Mutating a minibinder against GTP pyrophosphokinase from Bacteroidales

Target sequence: MLEKALKLAMEAHEGQVDKAGAPYIFHPIRVACRCKNDTERIAALLHDTVEDSDMTPERLLAEGFPRTIVEAVISLTHYDDEKYSDYVRRCSLNAVARAVKIHDLEDNMDISRLKQVTEKDLKRLNKYLVAYRFLLSVGEE

Starting binder sequence: GREKKRKEEKKKLEAKLKKFREEEKKLPEKYGDKVKKGEGAFKELLEFIKEHSKKRDEFHDKLDEEEKKILKEIKSQ

Predicted structure:
Amino acid sequence: MLEKALKLAMEAHEGQVDKAGAPYIFHPIRVACRCKNDTERIAALLHDTVEDSDMTPERLLAEGFPRTIVEAVISLTHYDDEKYSDYVRRCSLNAVARAVKIHDLEDNMDISRLKQVTEKDLKRLNKYLVAYRFLLSVGEE
Amino acid sequence: GREKKRKEEKKKLEAKLKKFREEEKKLPEKYGDKVKKGEGAFKELLEFIKEHSKKRDEFHDKLDEEEKKILKEIKSQ
């Protein structure tokens, strides 16, 4: 399943770039590398595919991914009309999604890849830091 | 003593974690051109994910075991 997840993620993100101009696929790969097991790694590779491409949860199921992974990807998909804090709370309620989102935020907060930090970047980083601290606190059982 | 030994182990662990993060950050430099050209990057990236994650998991498992040993020693004292 890991091989199929990488293939689909590379297809979904083909031609997409990050803020530094690098192929976007390296973001989900770095997130997956921080995960502790293949379930989390597969979810990490796929976590932006529904949000940023034509991928659907129904297609992920048809490809043979377990419901645990597909539900995590759904939890990780932020809707346009959804408050970011509500989205983050939804991630916290799914153990796989929470683990992936923590590492997603770690990668997104890495400013060393930016040529310059803008005022918009500062607002986004503060939003991410608040979410990161919340997710860490909820999982301390 | 014991404080000094614990401090040195922490520094070694932090250095290894930094190395993992540096390898993760170098992916665009190492594979970026191949990804843009669509040439053979899939197999190399798949192998990177498997090997890097295995090394990271083994390291984290060792860290967790050391922490559990320390906690048991504290509780037994």
């Amino acid at each position: 399943m890991l091989e199929k997840a990488l293939k689909l993620a590379m297809e979904a993100h083909e031609g997409q770039v990050d803020k530094a101009g690098a192929p976007y696929i390296f973001h989900p790969i770095r997130v997956a590398c921080r995960c502790k097991n293949d379930t989390e790694r597969i979810a990490a590779l796929l976590h932006d595919t529904v949000e940023d491409s034509d991928m659907t949860p129904e297609r992920l199921l048809a490809e043979g991914f377990p419901r645990t992974i597909v539900e995590a990807v759904i939890s990780l998909t932020h809707y346009d009309d959804e408050k970011y804090s509500d989205y983050v709370r939804r991630c916290s309620l799914n153990a796989v999604a929470r683990a992936v989102k923590i590492h997603d935020l770690e990668d997104n907060m890495d400013i060393s890849r930016l040529k310059q930090v803008t005022e918009k970047d500062l607002k986004r980083l503060n939003k991410y830091l608040v979410a990161y601290r919340f997710l860490l606190s909820v999982g301390e059982e | 003593g014991r404080e000094k030994k614990r401090k040195e182990e922490k520094k070694k662990l932090e250095a290894k974690l930094k190395k993992f993060r540096e390898e993760e950050k170098k992916l665009p430099e190492k594979y970026g051109d191949k990804v843009k050209k669509g040439e053979g990057a899939f197999k190399e990236l798949l192998e990177f994910i498997k090997e890097h994650s295995k090394k990271r998991d083994e390291f984290h498992d060792k860290l967790d075991e050391e922490e559990k040993k320390i906690l048991k020693e504290i509780k037994s004292q």

Every structure and binding outcome here comes from computation, and nothing has been measured.

1. The L27V/V35F variant is predicted to bind far more weakly than the starting design, which remains the parent. In the parent's first helix, Leu27 rests on target Phe26 and Ile29, and Val35 on target Pro23 and Phe26. The variant has no reliable bound structure to inspect. Shortening one side chain and enlarging the other may spoil the fit around the target's Phe26 ring.

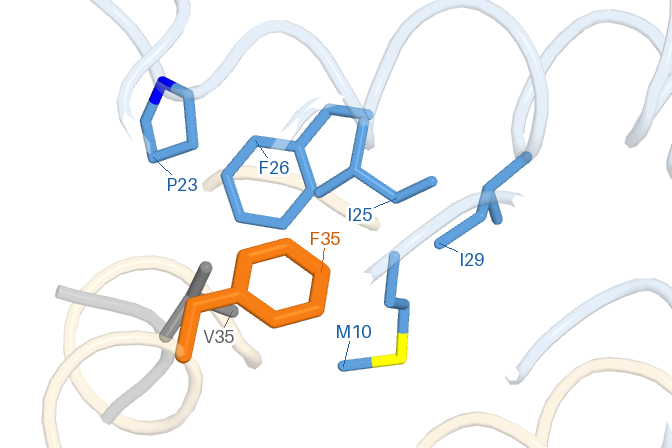
V35F is shown near target Pro23, Ile25 and Phe26, with the old side chain in gray, the new one in orange and target residues in blue. Each close-up shows one of several predicted models, with close polar atoms joined by dashes; the text goes by what most predictions agree on, which may be fewer bonds.

2. Carrying L27V/L45V, the binder forms a weaker predicted interaction than the parent, and both mutations are dropped. Binder Val27 still meets target Phe26 but no longer reaches Ile29. In the second helix, binder Leu45 lies against target Met10, Phe26 and Ile29, whereas valine touches Leu6 and Ile29. Valine is hydrophobic too, but probably too short to cover this patch.

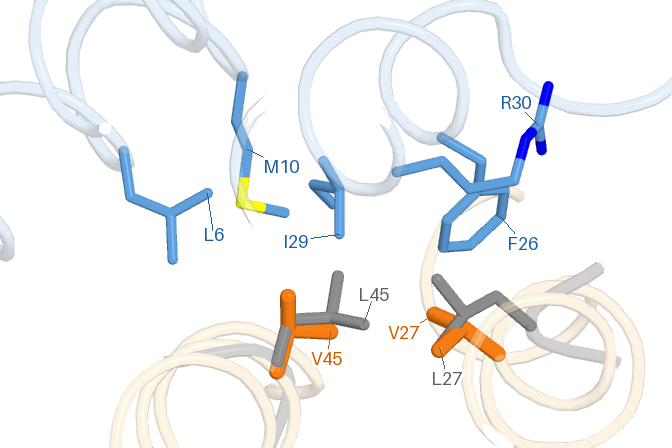
L45V and L27V are shown with target Leu6, Met10, Phe26 and Ile29.

3. With V35M/F42I, the binder is expected to bind worse than the parent, which is kept. Binder Met35 gives up target Pro23 and reaches Met10 and Ile25 while holding Phe26. Binder Ile42 keeps target Lys7 and Met10 but loses the phenylalanine's contacts with Glu3 and Leu6. Binder Leu27, Lys36 and Leu45 also lose contacts, suggesting that the new packing unsettles its surroundings.

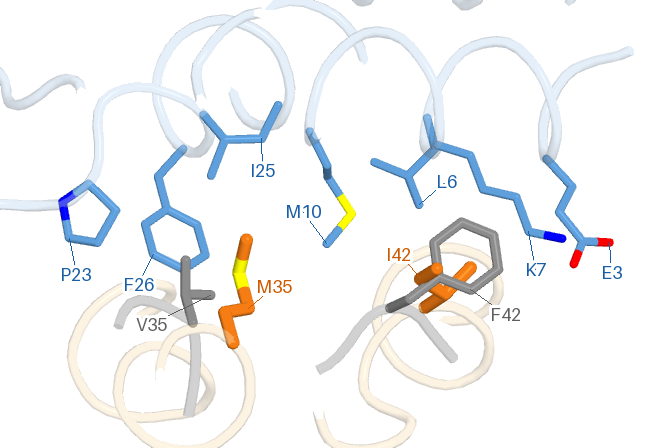
F42I and V35M are shown with target Leu6, Lys7, Met10, Ile25 and Phe26.

4. Predicted affinity for the P28G/V35I variant goes down, so the parent stands. Binder Pro28 sits against target Ala22 and Phe26, while glycine, with no side chain, only grazes Phe26. Binder Ile35 keeps valine's partners. Nearby, binder Glu24 switches its salt bridge from target Arg34 to Arg30, and binder Lys25 loses its bridge to target Asp110. Removing the proline ring is a plausible cause, though it is not tested alone.

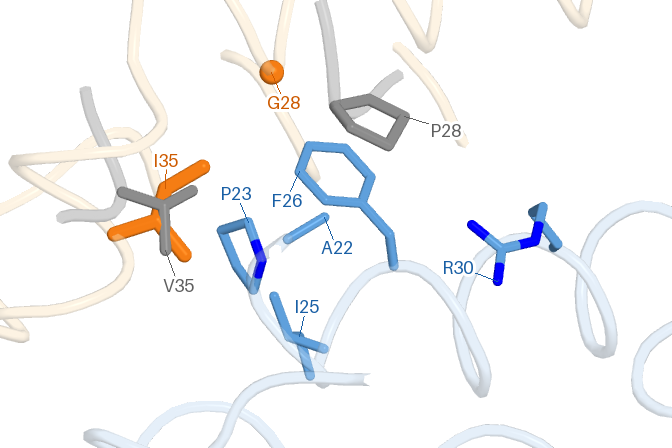
V35I and P28G are shown with target Ala22, Pro23 and Phe26.

5. On this prediction, L45I/S53D makes binding much weaker, and neither mutation is kept. In the parent, binder Leu45 lies on the hydrophobic patch and binder Ser53 hydrogen-bonds to target Arg41. Aspartate might seem a natural partner for arginine, but the variant yields no trustworthy pose. Either the added charge or isoleucine's branching close to the backbone could be responsible.

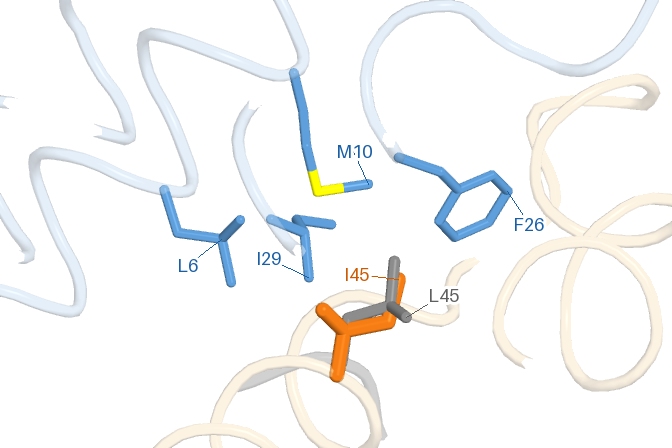
L45I is shown with target Leu6, Met10, Phe26 and Ile29.

6. The prediction for V35W/L45F is a large loss of binding, leaving the parent unchanged. Binder Val35 and Leu45 both touch target Phe26, and both become bulky aromatics. The model cannot place this variant with confidence, so crowding around that ring is a reasonable guess and no more.

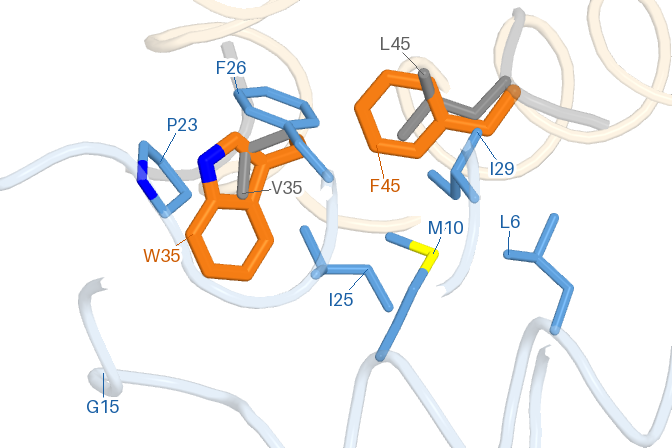
L45F and V35W are shown with target Met10, Pro23, Phe26 and Ile29.

7. Carrying L27Y/P28A, the binder makes a far weaker modelled interaction than the parent, and the pair is discarded. Binder Leu27 and Pro28 together cover target Ala22, Phe26 and Ile29. Tyrosine adds bulk and a hydroxyl, while alanine removes the proline ring and its backbone constraint. No dependable pose emerges to show which matters.

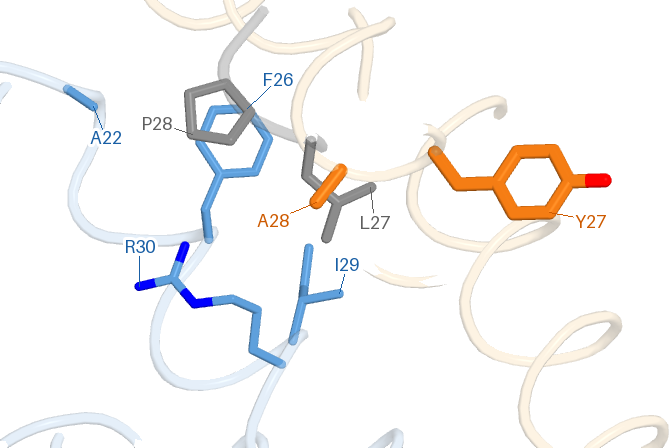
P28A and L27Y are shown near target Ala22, Phe26 and Ile29, with the variant laid onto the parent's pose.

8. With K25N/D57N, the binder is predicted to bind better and becomes the new parent. Binder Lys25 forms a salt bridge with target Asp110, whereas Asn25 hydrogen-bonds to both Asp110 and Arg113. An amide can donate and accept, which may suit this site of mixed charge. Binder Asn57 exchanges aspartate's bridge to target Arg41 for a hydrogen bond to the backbone of target Cys35. Binder Arg21 also picks up target Asp110, so the gain has several possible sources.

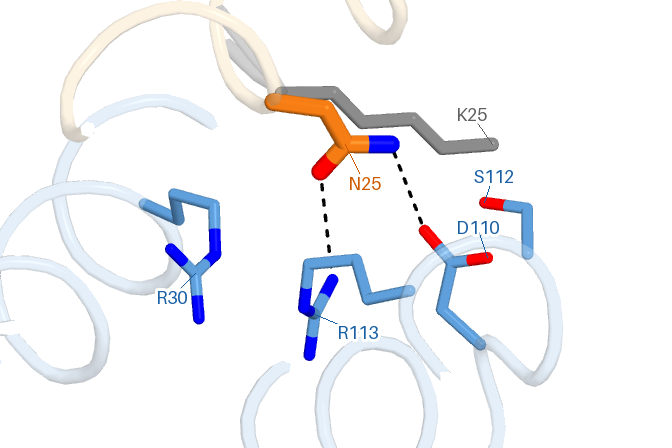
K25N is shown with target Arg30, Asp110, Ser112 and Arg113.

9. Predicted affinity for the F48M/N57M variant stays about the same, and the parent is retained. Binder Phe48 leans on target Cys33, which methionine only brushes. Binder Met57 loses the backbone hydrogen bond but lies against target Lys36, and binder Arg56 gains a hydrogen bond to the backbone of target Cys33. These gains and losses may cancel.

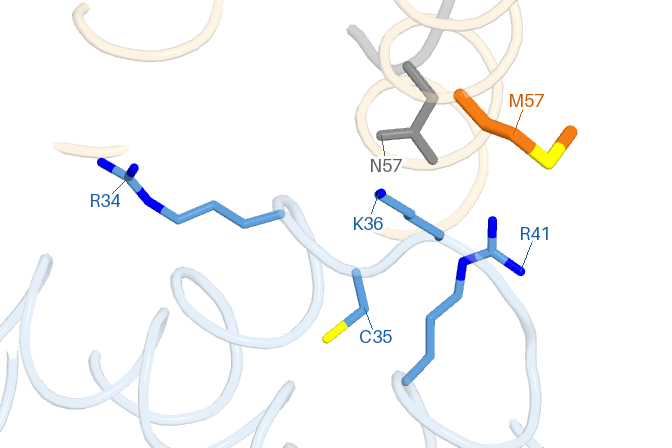
N57M is shown with target Arg34, Cys35, Lys36 and Arg41.

10. On this prediction, K7E/F42L makes binding stronger, and both mutations are carried forward. Binder Leu42 keeps the phenylalanine's contacts with target Leu6, Lys7 and Met10, though not Glu3 in this model. Binder position 7 makes no lasting target contact as lysine or glutamate. Leucine may sit more comfortably on the target helix, or glutamate may act indirectly, but the contacts do not explain the gain.

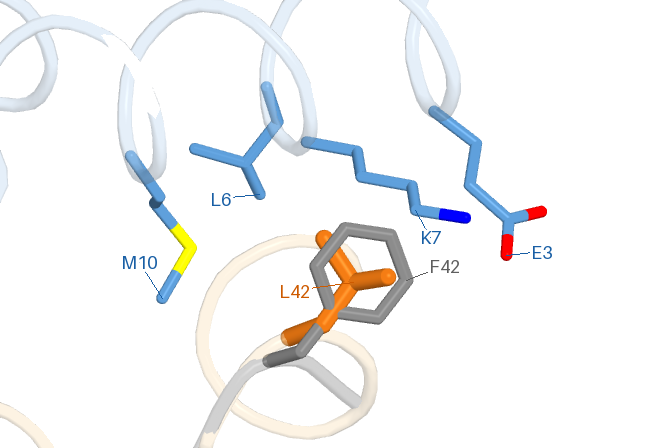
F42L is shown with target Glu3, Leu6, Lys7 and Met10.

11. The H52N/K62S variant is predicted to enhance binding, and it takes over as parent. Binder Asn52 touches target Cys33 just as histidine does, and binder position 62 has no stable target contact before or after. Elsewhere, binder Leu27 regains target Ile29, binder Asn57 moves its hydrogen bond to the backbone of target Lys36, and binder Glu24 loses its bridge to target Arg34. The smaller residue at 52 may let the helices settle differently.

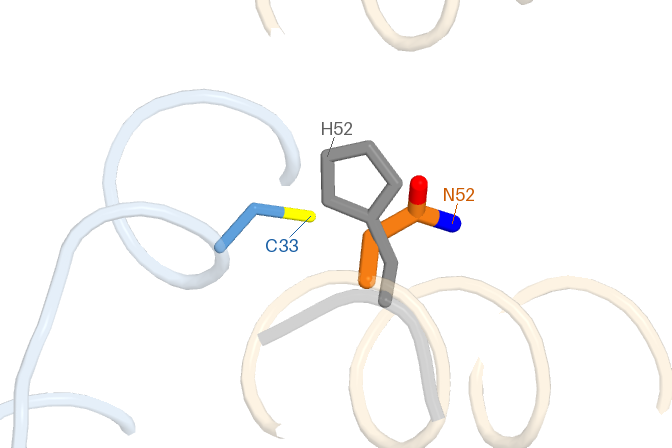
H52N is shown with target Cys33.

12. Carrying L46I/K75F, the binder forms a weaker computed interaction than the parent, so both are set aside. Binder Ile46 meets target Leu2, Glu3 and Leu6, as leucine does. In the third helix, binder position 75 only skims target Glu106, Tyr132 and Leu136 with either side chain. However, binder Leu42 loses target Met10 and binder Ile49 loses target Leu6, hinting that isoleucine's shape disturbs its neighbors.

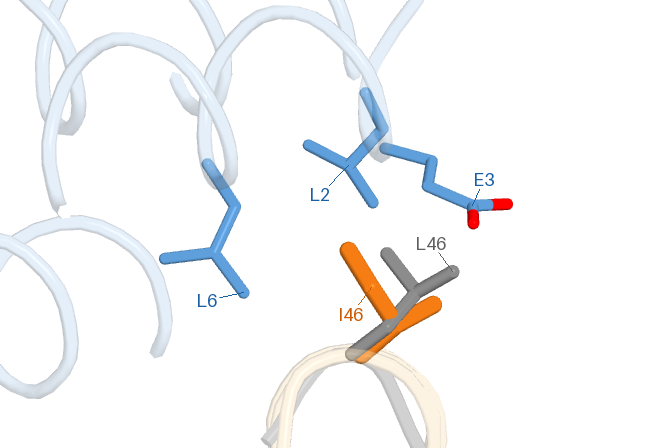
L46I is shown with target Leu2, Glu3 and Leu6.

13. With L42F/N57D, the binder is expected to bind worse, and the parent stays. Both mutations restore starting residues. Binder Phe42 touches the same target residues as Leu42, which in this parent include Glu3. Binder Asp57 recovers the salt bridge to target Arg41 but gives up its hold on target Lys36, while binder Glu24 and Ser53 leave target Cys33. The result agrees with variants 8 and 10 without separating the two positions.

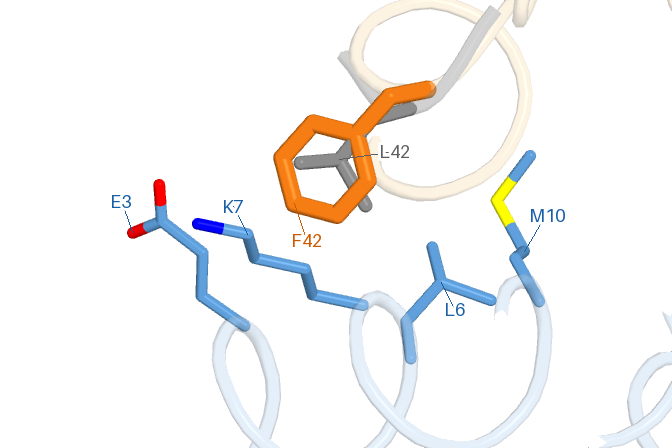
L42F is shown with target Glu3, Leu6, Lys7 and Met10.

14. Predicted affinity for the N25V/F48H variant falls sharply, and it is not kept. Valine cannot make binder Asn25's side-chain hydrogen bonds to target Asp110 and Arg113, and finds no steady partner. Binder His48, more polar than phenylalanine, only grazes target Ile29 and Cys33. Binder Glu24 and Pro28 lose packing as well, so the first helix appears to loosen.

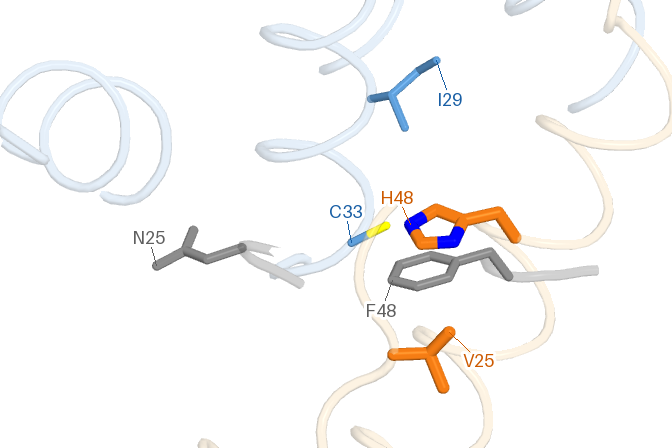
N25V and F48H are shown with target Ile29 and Cys33, with the parent laid onto the variant's pose.

15. On this prediction, Y31H/K75E makes binding much weaker, so the parent holds. Binder His31 still touches target Phe26, as tyrosine does. Binder Glu75 gains a hydrogen bond through its backbone to target Tyr132, where lysine hardly makes contact. These changes do not explain so large a drop. Histidine may cover Phe26 less well, or glutamate may be unwelcome near target Glu106.

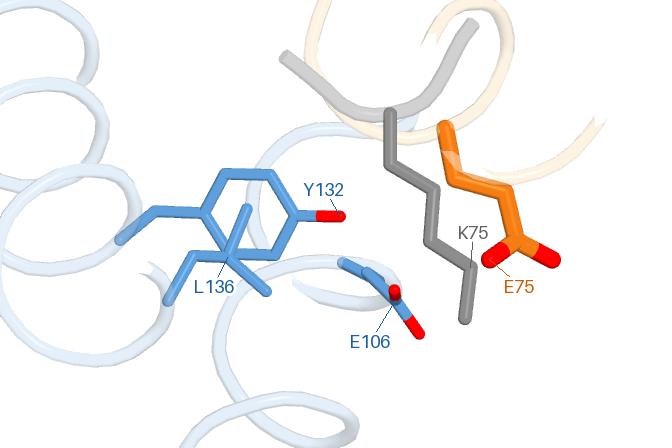
K75E is shown with target Glu106, Tyr132 and Leu136.

16. The prediction for L27V/L42F is a steep reduction in binding, and neither mutation is adopted. As in variant 2, binder Val27 keeps target Phe26 but falls short of Ile29. Binder Phe42 has the same partners as leucine. The drop exceeds that of variant 13, which also carries L42F, suggesting that leucine's reach at position 27 matters.

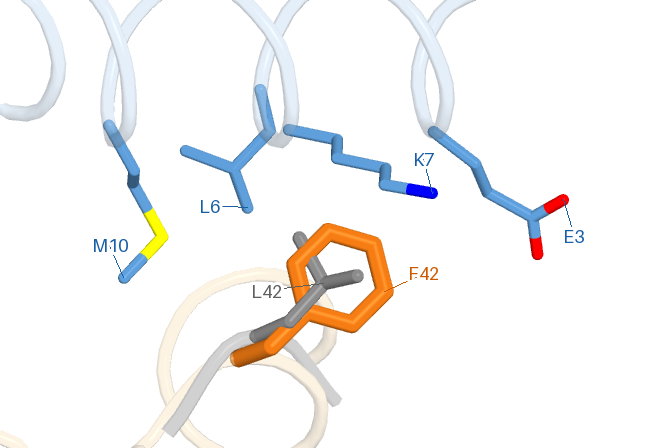
L42F is shown with target Glu3, Leu6, Lys7 and Met10.

17. Carrying V35W/F48W, the binder forms a far weaker predicted interaction than the parent, and the pair is rejected. Binder Trp35 spreads over target Met10, Glu14, Pro23 and Ile25 but loses valine's contact with Phe26. Binder Trp48 adds target Ile29 to Cys33. Meanwhile binder Leu27, Lys36 and Asn52 lose contacts, so the large rings probably displace packing that already fits.

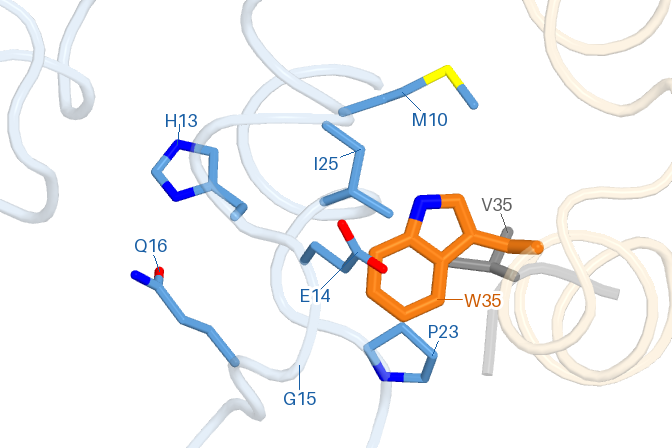
V35W is shown with target Met10, Glu14, Pro23 and Ile25.

18. With I49M/N52I, the binder is predicted to bind worse, and the parent remains. Binder Ile49 sits on target Leu6, Ile29 and Leu45. Methionine keeps target Leu45 but trades the others for Leu2, Ala32 and Cys33. Binder Ile52 touches target Cys33, as asparagine does. Withdrawing from the middle of the hydrophobic patch may be the cost.

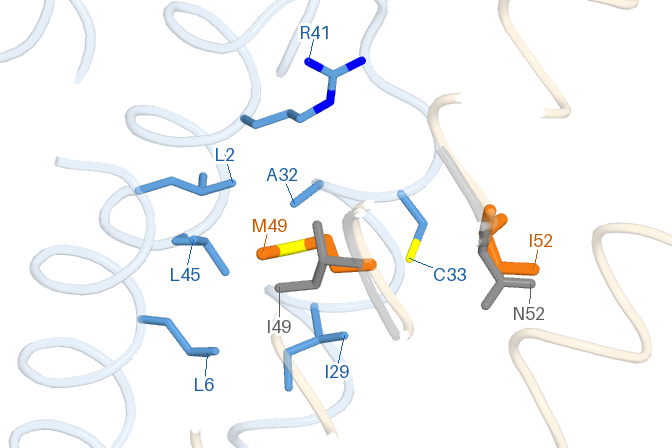
I49M and N52I are shown with target Leu2, Leu6, Ile29, Cys33 and Leu45.

The best design is variant 11, which carries K7E/K25N/F42L/H52N/D57N/K62S. It has a confidently modelled interface and is predicted to bind far better than the start.

Final binder sequence: GREKKREEEKKKLEAKLKKFREEENKLPEKYGDKVKKGEGALKELLEFIKENSKKRNEFHDSLDEEEKKILKEIKSQ

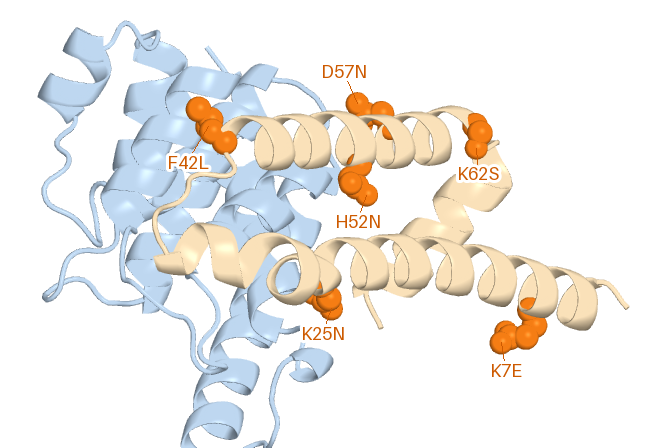
The whole final complex is shown with the target in pale blue, the binder in pale orange and side chains that differ from the start as orange spheres.

Because mutations come in pairs, preferences at single positions are inferences. The predictions favor close hydrophobic packing from the binder's first two helices. Binder Leu27, Pro28, Tyr31 and Val35 surround target Phe26, while binder Leu42, Leu45, Leu46 and Ile49 cover the surface formed by target Leu2, Leu6, Met10 and Ile29. Shape appears to matter as much as hydrophobicity, with leucine favored at 27, 42, 45 and 46, valine at 35 and isoleucine at 49.

Around that core, the predictions favor neutral polar side chains: binder Asn25 between target Asp110 and Arg113, Asn52 by target Cys33, Ser53 by target Arg41, and Asn57 at the backbone of target Lys36. Phenylalanine suits binder position 48, although methionine at both 48 and 57 is tolerated.

They argue against enlarging binder position 35, replacing Pro28 or Tyr31, swapping the core leucines for valine, isoleucine or aromatics, and putting histidine or tryptophan at 48. They also disfavor aspartate at 53 or 57, however inviting a salt bridge to target Arg41 looks.